# Side-chain changes in a minibinder against a *Metschnikowia* cell wall protein

The target was the hyphally-regulated cell wall protein N-terminal domain-containing protein of *Metschnikowia bicuspidata* var. *bicuspidata* NRRL YB-4993.

Target sequence: MKFCSTIALLALISGSFASLGGGYFSIETVTGVQLKLFLSKLDKIIYAGEEISAYVIENGLVKAYLTMNANGRLVMAQGRDRNFLVDVSKGDLDGYLSHKENEIFCLRKTEVFVSDSGCQNALEVKIRFWKMFS

Starting binder sequence: MVEKLKFLMREMIKFLGEDDREKVKKMLEEVGPDPENMKKYIKEAREIAKKQMEKNKDKPFIKLMFEIIELNLLVMLDELDEQ

A model of the two together, with the target as the first chain:
Amino acid sequence: MKFCSTIALLALISGSFASLGGGYFSIETVTGVQLKLFLSKLDKIIYAGEEISAYVIENGLVKAYLTMNANGRLVMAQGRDRNFLVDVSKGDLDGYLSHKENEIFCLRKTEVFVSDSGCQNALEVKIRFWKMFS
Amino acid sequence: MVEKLKFLMREMIKFLGEDDREKVKKMLEEVGPDPENMKKYIKEAREIAKKQMEKNKDKPFIKLMFEIIELNLLVMLDELDEQ
């Protein structure tokens, strides 16, 4: 089947596709200023970039795959960090990413870190999940 | 688990070209609940999805759809490897 306009493509997608938990993360300042940045992935690196990349959430847990390294930087690594959660119980209305119930992250150039006691030489940001194909 | 794998494969079929579509249709007929059988077809489906992500780099909607499929397959494979 050949692909058509966006409307025709949406008609082909099963309604159950939304249950797969797929979506993406956008980055904004803590005051809500949109930065037009996303959690992008390239070659197992997570960075703040202009390209949208997919993530999968199940019951609020980010399953594929989001962890942090020893310095608190968000990375793609096998293993589960059950502290990365998104509240999507009412769709995408309050879908901010948190780590240990902290929704503040630190953005330094293209690197994103969990916020431990504040951000040093970095912009404080929030990261919002957008459920795709709902 | 086998039902989720079949669902993902049916969704892929809707967006695949003729050669890959026929390949996945045959896989769908052969997939069963045996863990080694499922791992085989999960791996094959993942490779097809990865190929489609690269082929559709300039079409974000389609690329992301296949990326979500690929990620779900990866999670399933990891769960089976833990058994």
């Amino acid at each position: 089947m050949k692909f058509c306009s966006t409307i025709a493509l949406l008609a082909l997608i099963s309604g159950s596709f939304a249950s797969l938990g797929g979506g993406y993360f956008s980055i904004e300042t803590v005051t809500g200023v949109q930065l037009k940045l996303f959690l992008s992935k390239l070659d197992k690196i997570i960075y703040a970039g202009e390209e949208i990349s997919a993530y999968v959430i199940e019951n609020g847990l980010v399953k594929a795959y989001l962890t942090m390294n020893a310095n608190g930087r968000l990375v793609m690594a096998q293993g589960r960090d059950r502290n990365f959660l998104v509240d999507v119980s009412k769709g995408d209305l309050d879908g901010y990413l948190s780590h240990k119930e902290n929704e503040i992250f630190c953005l330094r150039k293209t690197e994103v870190f969990v916020s431990d006691s504040g951000c040093q030489n970095a912009l404080e940001v929030k990261i919002r999940f957008w459920k795709m194909f709902s | 688990m086998v039902e989720k794998l079949k669902f993902l494969m049916r969704e892929m079929i809707k967006f695949l070209g003729e050669d890959d579509r026929e390949k996945v249709k045959k896989m769908l007929e052969e997939v069963g609940p045996d863990p080694e059988n499922m791992k085989k077809y999960i791996k094959e489906a993942r490779e097809i999805a990865k190929k489609q992500m690269e082929k559709n780099k300039d079409k974000p909607f389609i690329k992301l759809m296949f990326e979500i499929i690929e990620l779900n397959l990866l999670v399933m494979l990891d769960e089976l490897d833990e058994q």

All structures and binding outcomes described here were computed, not measured.

## Helices 1 and 4 near the target's N-terminal segment

The first design, containing I to E at position 62 and M to S at position 65, was predicted to bind far more loosely than the starting binder. Both positions lay in helix 4, where I62 had rested against target L9 and M65 against target I13, F17 and F133. E62 made no stable contact, and S65 kept only F17. Polar side chains probably covered this hydrophobic surface poorly, and the starting binder remained the working design.

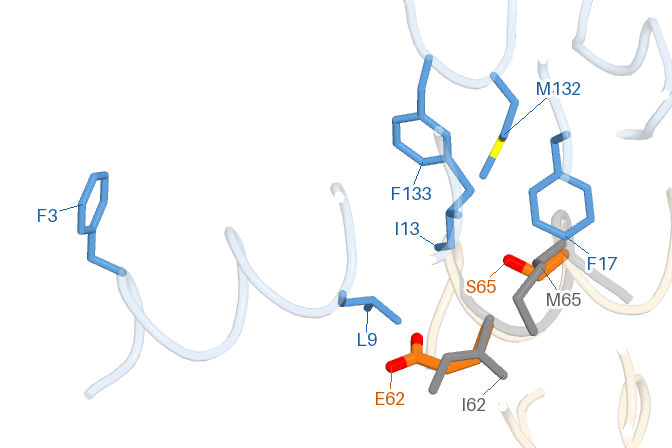
Positions 62 (I to E) and 65 (M to S), with old side chains gray, new ones orange, and target residues including L9, I13, F17 and F133 blue. Throughout, dashed lines are the polar contacts of just the one model drawn; a bond that most other predictions lack is treated as absent in the text.

What E to Q at position 11, F to M at 15, L to M at 16 and E to M at 79 produced was much weaker predicted binding. In helix 1, Q11 lost the hydrogen bond to the backbone of target S14, and M15 retained I13 but not L9 or L12. Uncharged M79 could not form the salt bridge to target K63, while loop position 16 had no lasting contact either way. The binder also shifted, so no single loss could be blamed.

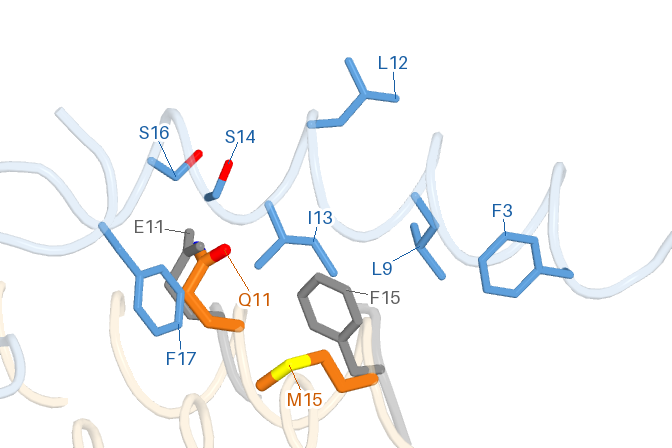
E to Q at position 11 and F to M at 15, with target L9, L12, I13, S14 and F17.

The modelled effect of K to T at position 4, L to A at 8, E to D at 11 and F to Y at 61 was a large reduction in target engagement. T4, like K4, only grazed target L20. The shorter A8 no longer reached L20, and D11 lost target S14 and F17. Y61 left the patch formed by target L9, L10, I13 and F133 for M132, perhaps because its hydroxyl suited those nonpolar neighbours poorly.

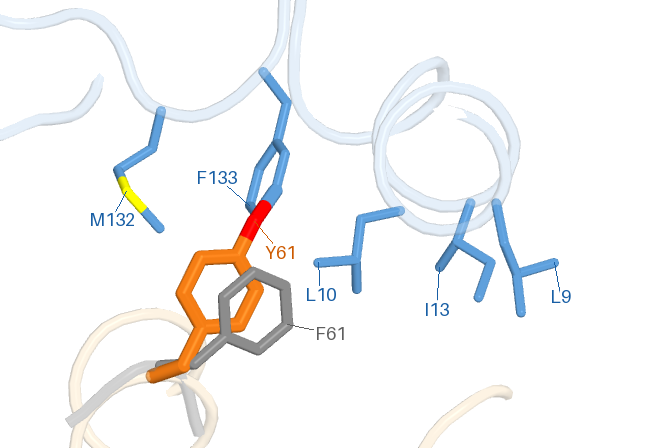
F to Y at position 61, with target L9, L10, I13, M132 and F133.

Following L to F at position 8, E to A at 11, F to Y at 15 and R to A at 21, the complex showed severely impaired predicted binding. F8 still met target L20, and position 21, in helix 2, stayed outside the interface. A11 and Y15, however, kept none of their predecessors' contacts, and binder K14 lost its hydrogen bond to the backbone of target L12. Helix 1 appeared to have lost much of its hold.

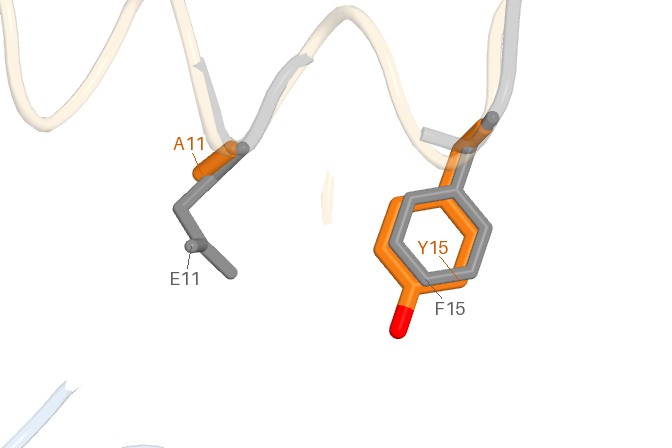
F to Y at position 15 and E to A at 11, with the old binder laid onto the new pose and no target residue close enough to be drawn.

## The central face of helix 4

The sequence containing F to W at position 15, L to N at 64, E to M at 67 and N to D at 72 was predicted to bind far more loosely. It could not be placed reliably, so only the former contacts offered clues. L64 had lain against target I52, S53, A54 and M132, and E67 had formed a salt bridge with target K41 and a hydrogen bond to the A54 backbone. Methionine could supply neither bond. The bulkier W15, or the charge of D72 near target L20, may have added to the cost.

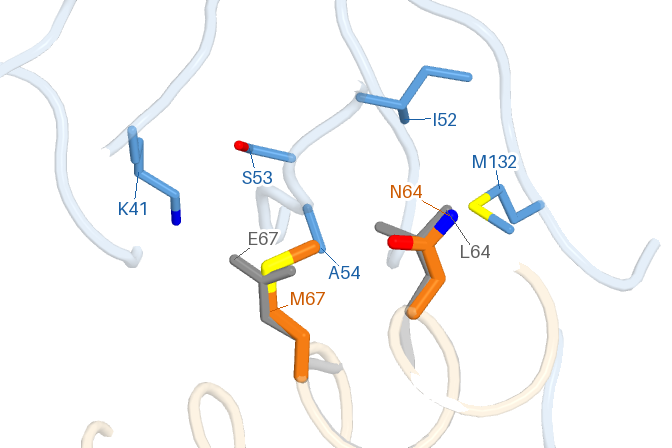
L to N at position 64 and E to M at 67, laid onto the earlier pose beside target K41, I52, S53, A54 and M132.

Mutating K to I at position 4, I to M at 68, N to V at 72 and D to T at 78 produced much weaker predicted binding, again without a trustworthy pose. I68 had sat among target F17, L20, G22, M132 and F133, while N72 had hydrogen-bonded to the backbone of target L20, and D78 to target Y65. Valine had no side-chain group for such a bond, and threonine may have been too short, but the cause remained unresolved.

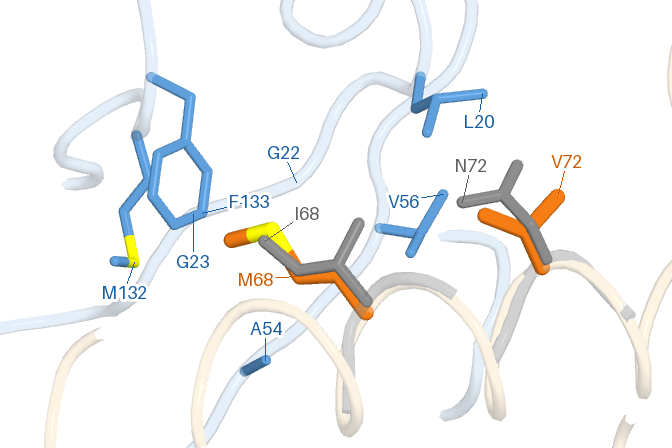
I to M at position 68 and N to V at 72, laid onto the earlier pose beside target L20, G22, V56, M132 and F133.

With I to G at position 68 and D to E at 78, modelled engagement fell far below that of the working design. No dependable placement emerged. Glycine removed a side chain from the middle of the hydrophobic interface, plausibly leaving a cavity in this setting, although the longer acid at 78 might also have disturbed the bond to target Y65.

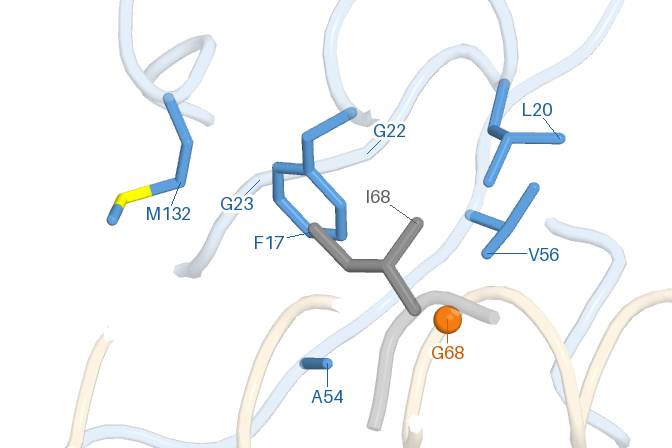
I to G at position 68, with target F17, L20, G22, A54, V56 and M132.

Following K to R at position 63 and I to V at 69, the complex showed improved predicted binding. Binder K63 had only brushed target I52, whereas R63 hydrogen-bonded to its backbone, a role suited to arginine's long reach and several donors. The smaller V69 preserved contact with target F17, and binder E11 gained a further hydrogen bond to target S14. The mutations were not tested separately, and both were carried into the new working design.

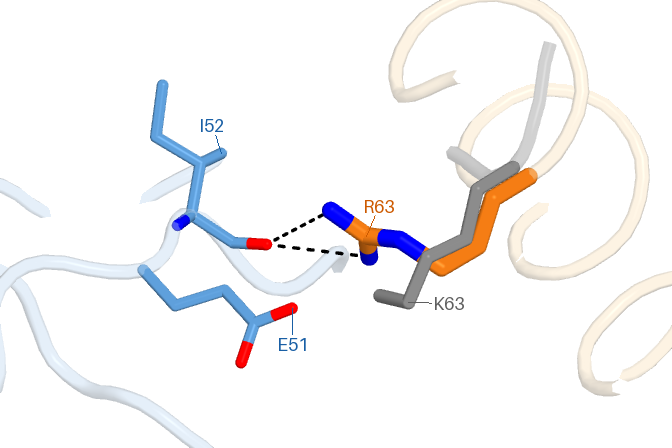
K to R at position 63, with target E51 and I52.

The sequence containing I to G at position 68 and N to A at 72 was predicted to bind more loosely than this working design. G68 only skimmed target A54, V56 and F133, and A72 met target V56 instead of L20. The binder moved, so that its K4 formed a salt bridge with target E58 while its F7 left target S16, F17 and L20 for S134. The new contacts apparently did not repay those lost.

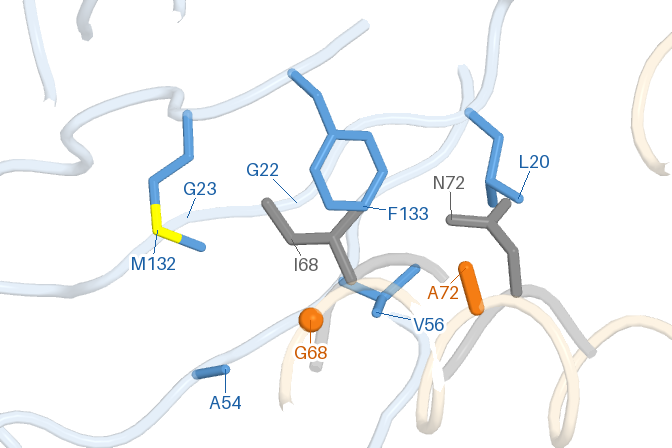
I to G at position 68 and N to A at 72, with target L20, G22, A54, V56 and F133.

What L to A at position 64 and M to T at 65 produced was much weaker predicted binding. A64 kept target I52 and M132 but lost S53 and A54, and T65 kept target F133 but lost F17. Binder E11 also lost its hydrogen bonds to target S14. Shortening these neighbours together may have loosened the packing that supported helix 1.

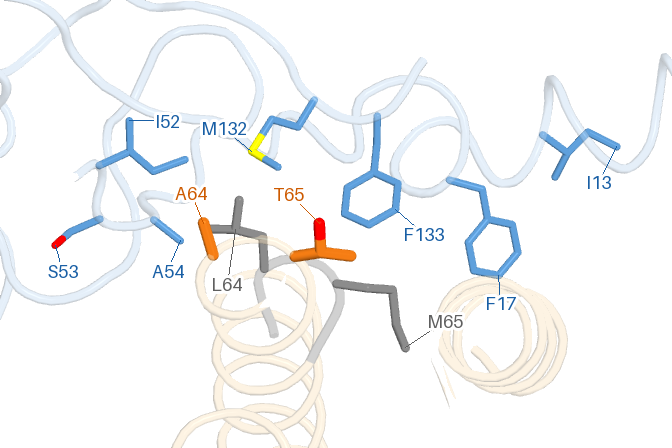
L to A at position 64 and M to T at 65, with target F17, I52, S53, A54, M132 and F133.

## The shared surface of helices 1 and 4

The computed effect of K to D at position 4, K to N at 14, M to I at 65 and L to M at 71 was sharply reduced engagement. In a shifted pose, D4 met target L20, but N14 lost the bond to the target L12 backbone and I65 made only glancing contact with target M132 and F133. M71 exchanged target A54, Y55 and V56 for Y65. Even the substitutions that remained hydrophobic failed to preserve their contacts, suggesting that shape mattered too.

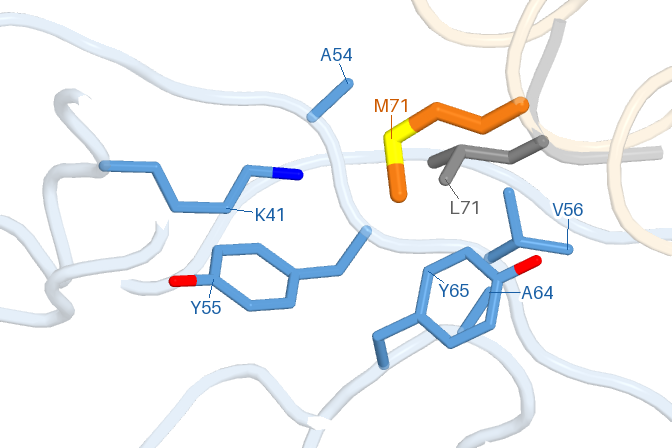
L to M at position 71, with target A54, Y55, V56 and Y65.

Following R to F at position 63 and L to E at 64, predicted binding was severely impaired, and the binder's placement was uncertain. Phenylalanine could not donate arginine's hydrogen bond to the target I52 backbone. Glutamate introduced a charge where leucine had met target I52 and M132, which was probably also unfavorable.

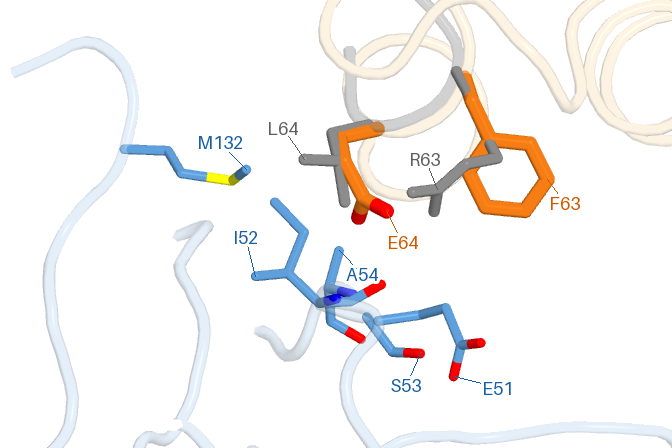
R to F at position 63 and L to E at 64, with target E51, I52, S53, A54 and M132.

The sequence containing F to M at position 7, E to V at 11, L to A at 64 and L to N at 74 was predicted to bind far more loosely. M7 retained target S16 and L20 but lost F17, and V11 touched F17 without the hydrogen bonds to target S14. A64 kept only target M132, while N74 still met target Y65. Binder K14 and F15 both lost target L12, so the existing interface seemed to thin with nothing to replace it.

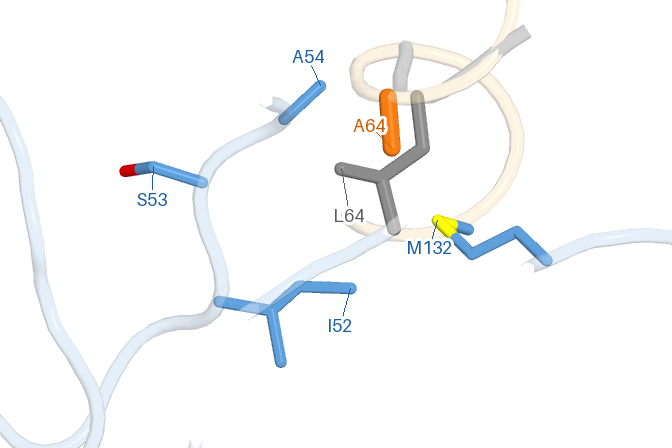
L to A at position 64, with target I52, S53, A54 and M132.

Mutating M to I at position 65 and N to A at 72 produced weaker predicted binding. I65 exchanged target F17 for M132 while keeping F133, and A72 moved from target L20 to V56. As in the earlier design with A72, the binder shifted and its K4 paired with target E58. Binder F7 reached target F133 and S134 but lost S16 and F17, apparently an unprofitable trade.

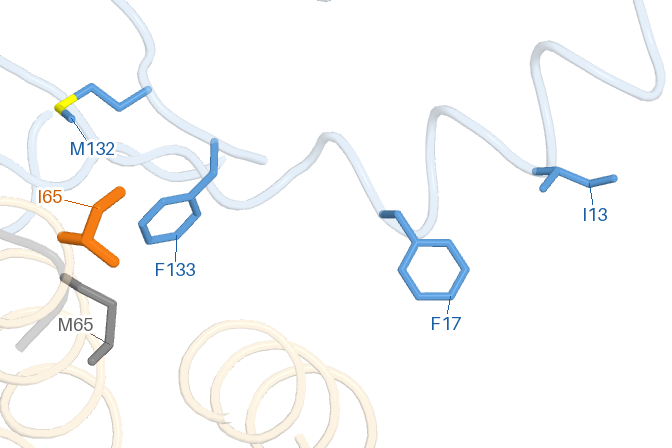
M to I at position 65, with target I13, F17, M132 and F133.

With K to I at position 14 and L to F at 71, modelled engagement was greatly reduced, and no reliable pose was found. The isoleucine side chain could not hydrogen-bond to the target L12 backbone as lysine had. The aromatic ring may also have been too large for leucine's place against target A54, Y55 and V56.

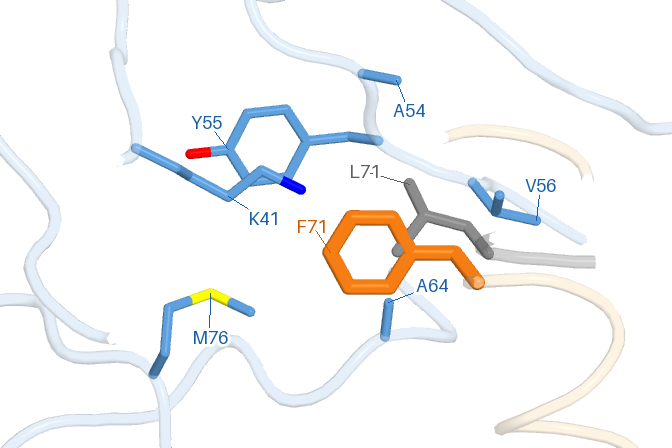
L to F at position 71, with target A54, Y55, V56 and A64.

Following F to M at position 7, L to A at 64, I to G at 68 and N to A at 72, the complex showed improved predicted binding, and all four mutations were kept. The binder shifted, giving up the hydrogen bonds from its E11 to target S14. M7 lay against target L20, F133 and S134, A64 against I52 and M132, and A72 against L20, V56 and F133, while G68 made only light contact. Binder L8 and E11 also reached F133, and binder K4 paired with target E58.

G68 and A72 had lowered predicted binding without M7 and A64, so the latter pair made the difference in this background, although their separate shares were unknown. The smaller side chains on helix 4 may have let it settle closer, with flexible methionine fitting the new position of helix 1.

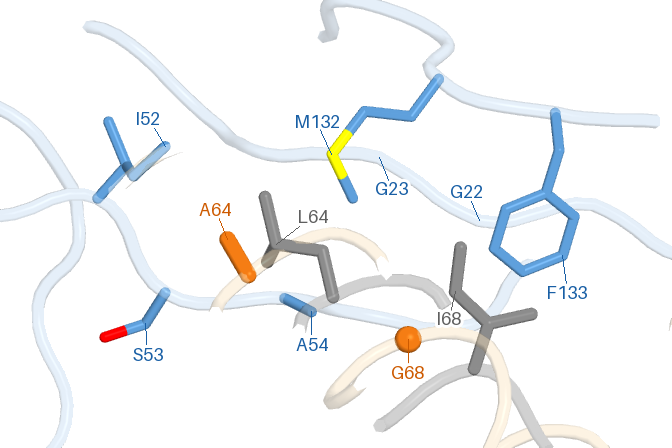
I to G at position 68 and L to A at 64, with target G22, I52, A54, M132 and F133.

## The interface as a whole

This last design was the best overall, with a confidently predicted interface. It combined M7, R63, A64, G68, V69 and A72.

Final binder sequence: MVEKLKMLMREMIKFLGEDDREKVKKMLEEVGPDPENMKKYIKEAREIAKKQMEKNKDKPFIRAMFEGVELALLVMLDELDEQ

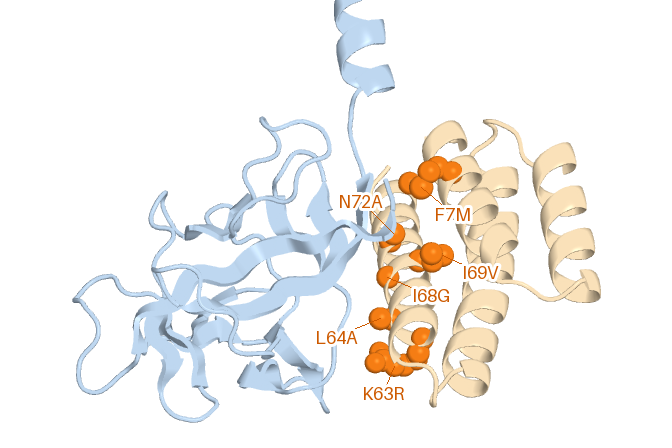
The final complex, with the target pale blue, the binder pale orange, and side chains that differ from the start shown as orange spheres.

The predictions favored a binder that surrounded target F133 and covered L20 with largely nonpolar side chains, supplied by M7, L8, M65, V69, A72 and M76. Binder F61 met target Y24 and I52, and L71 met target A54. Polar contacts complemented this packing: binder R63 bonded to the target I52 backbone, E67 to target K41 and the A54 backbone, K4 to target E58, and E79 to target K63, despite lying near the like charge of E58.

Small residues at binder positions 64, 68 and 72 were favored only as a set, together with M7, and partial versions fared worse. The predictions disfavored designs with a polar residue at 64 or a replacement for E11, F15, M65 or L71. Those mutations always came with others, so they marked changes to approach cautiously rather than individually proven costs.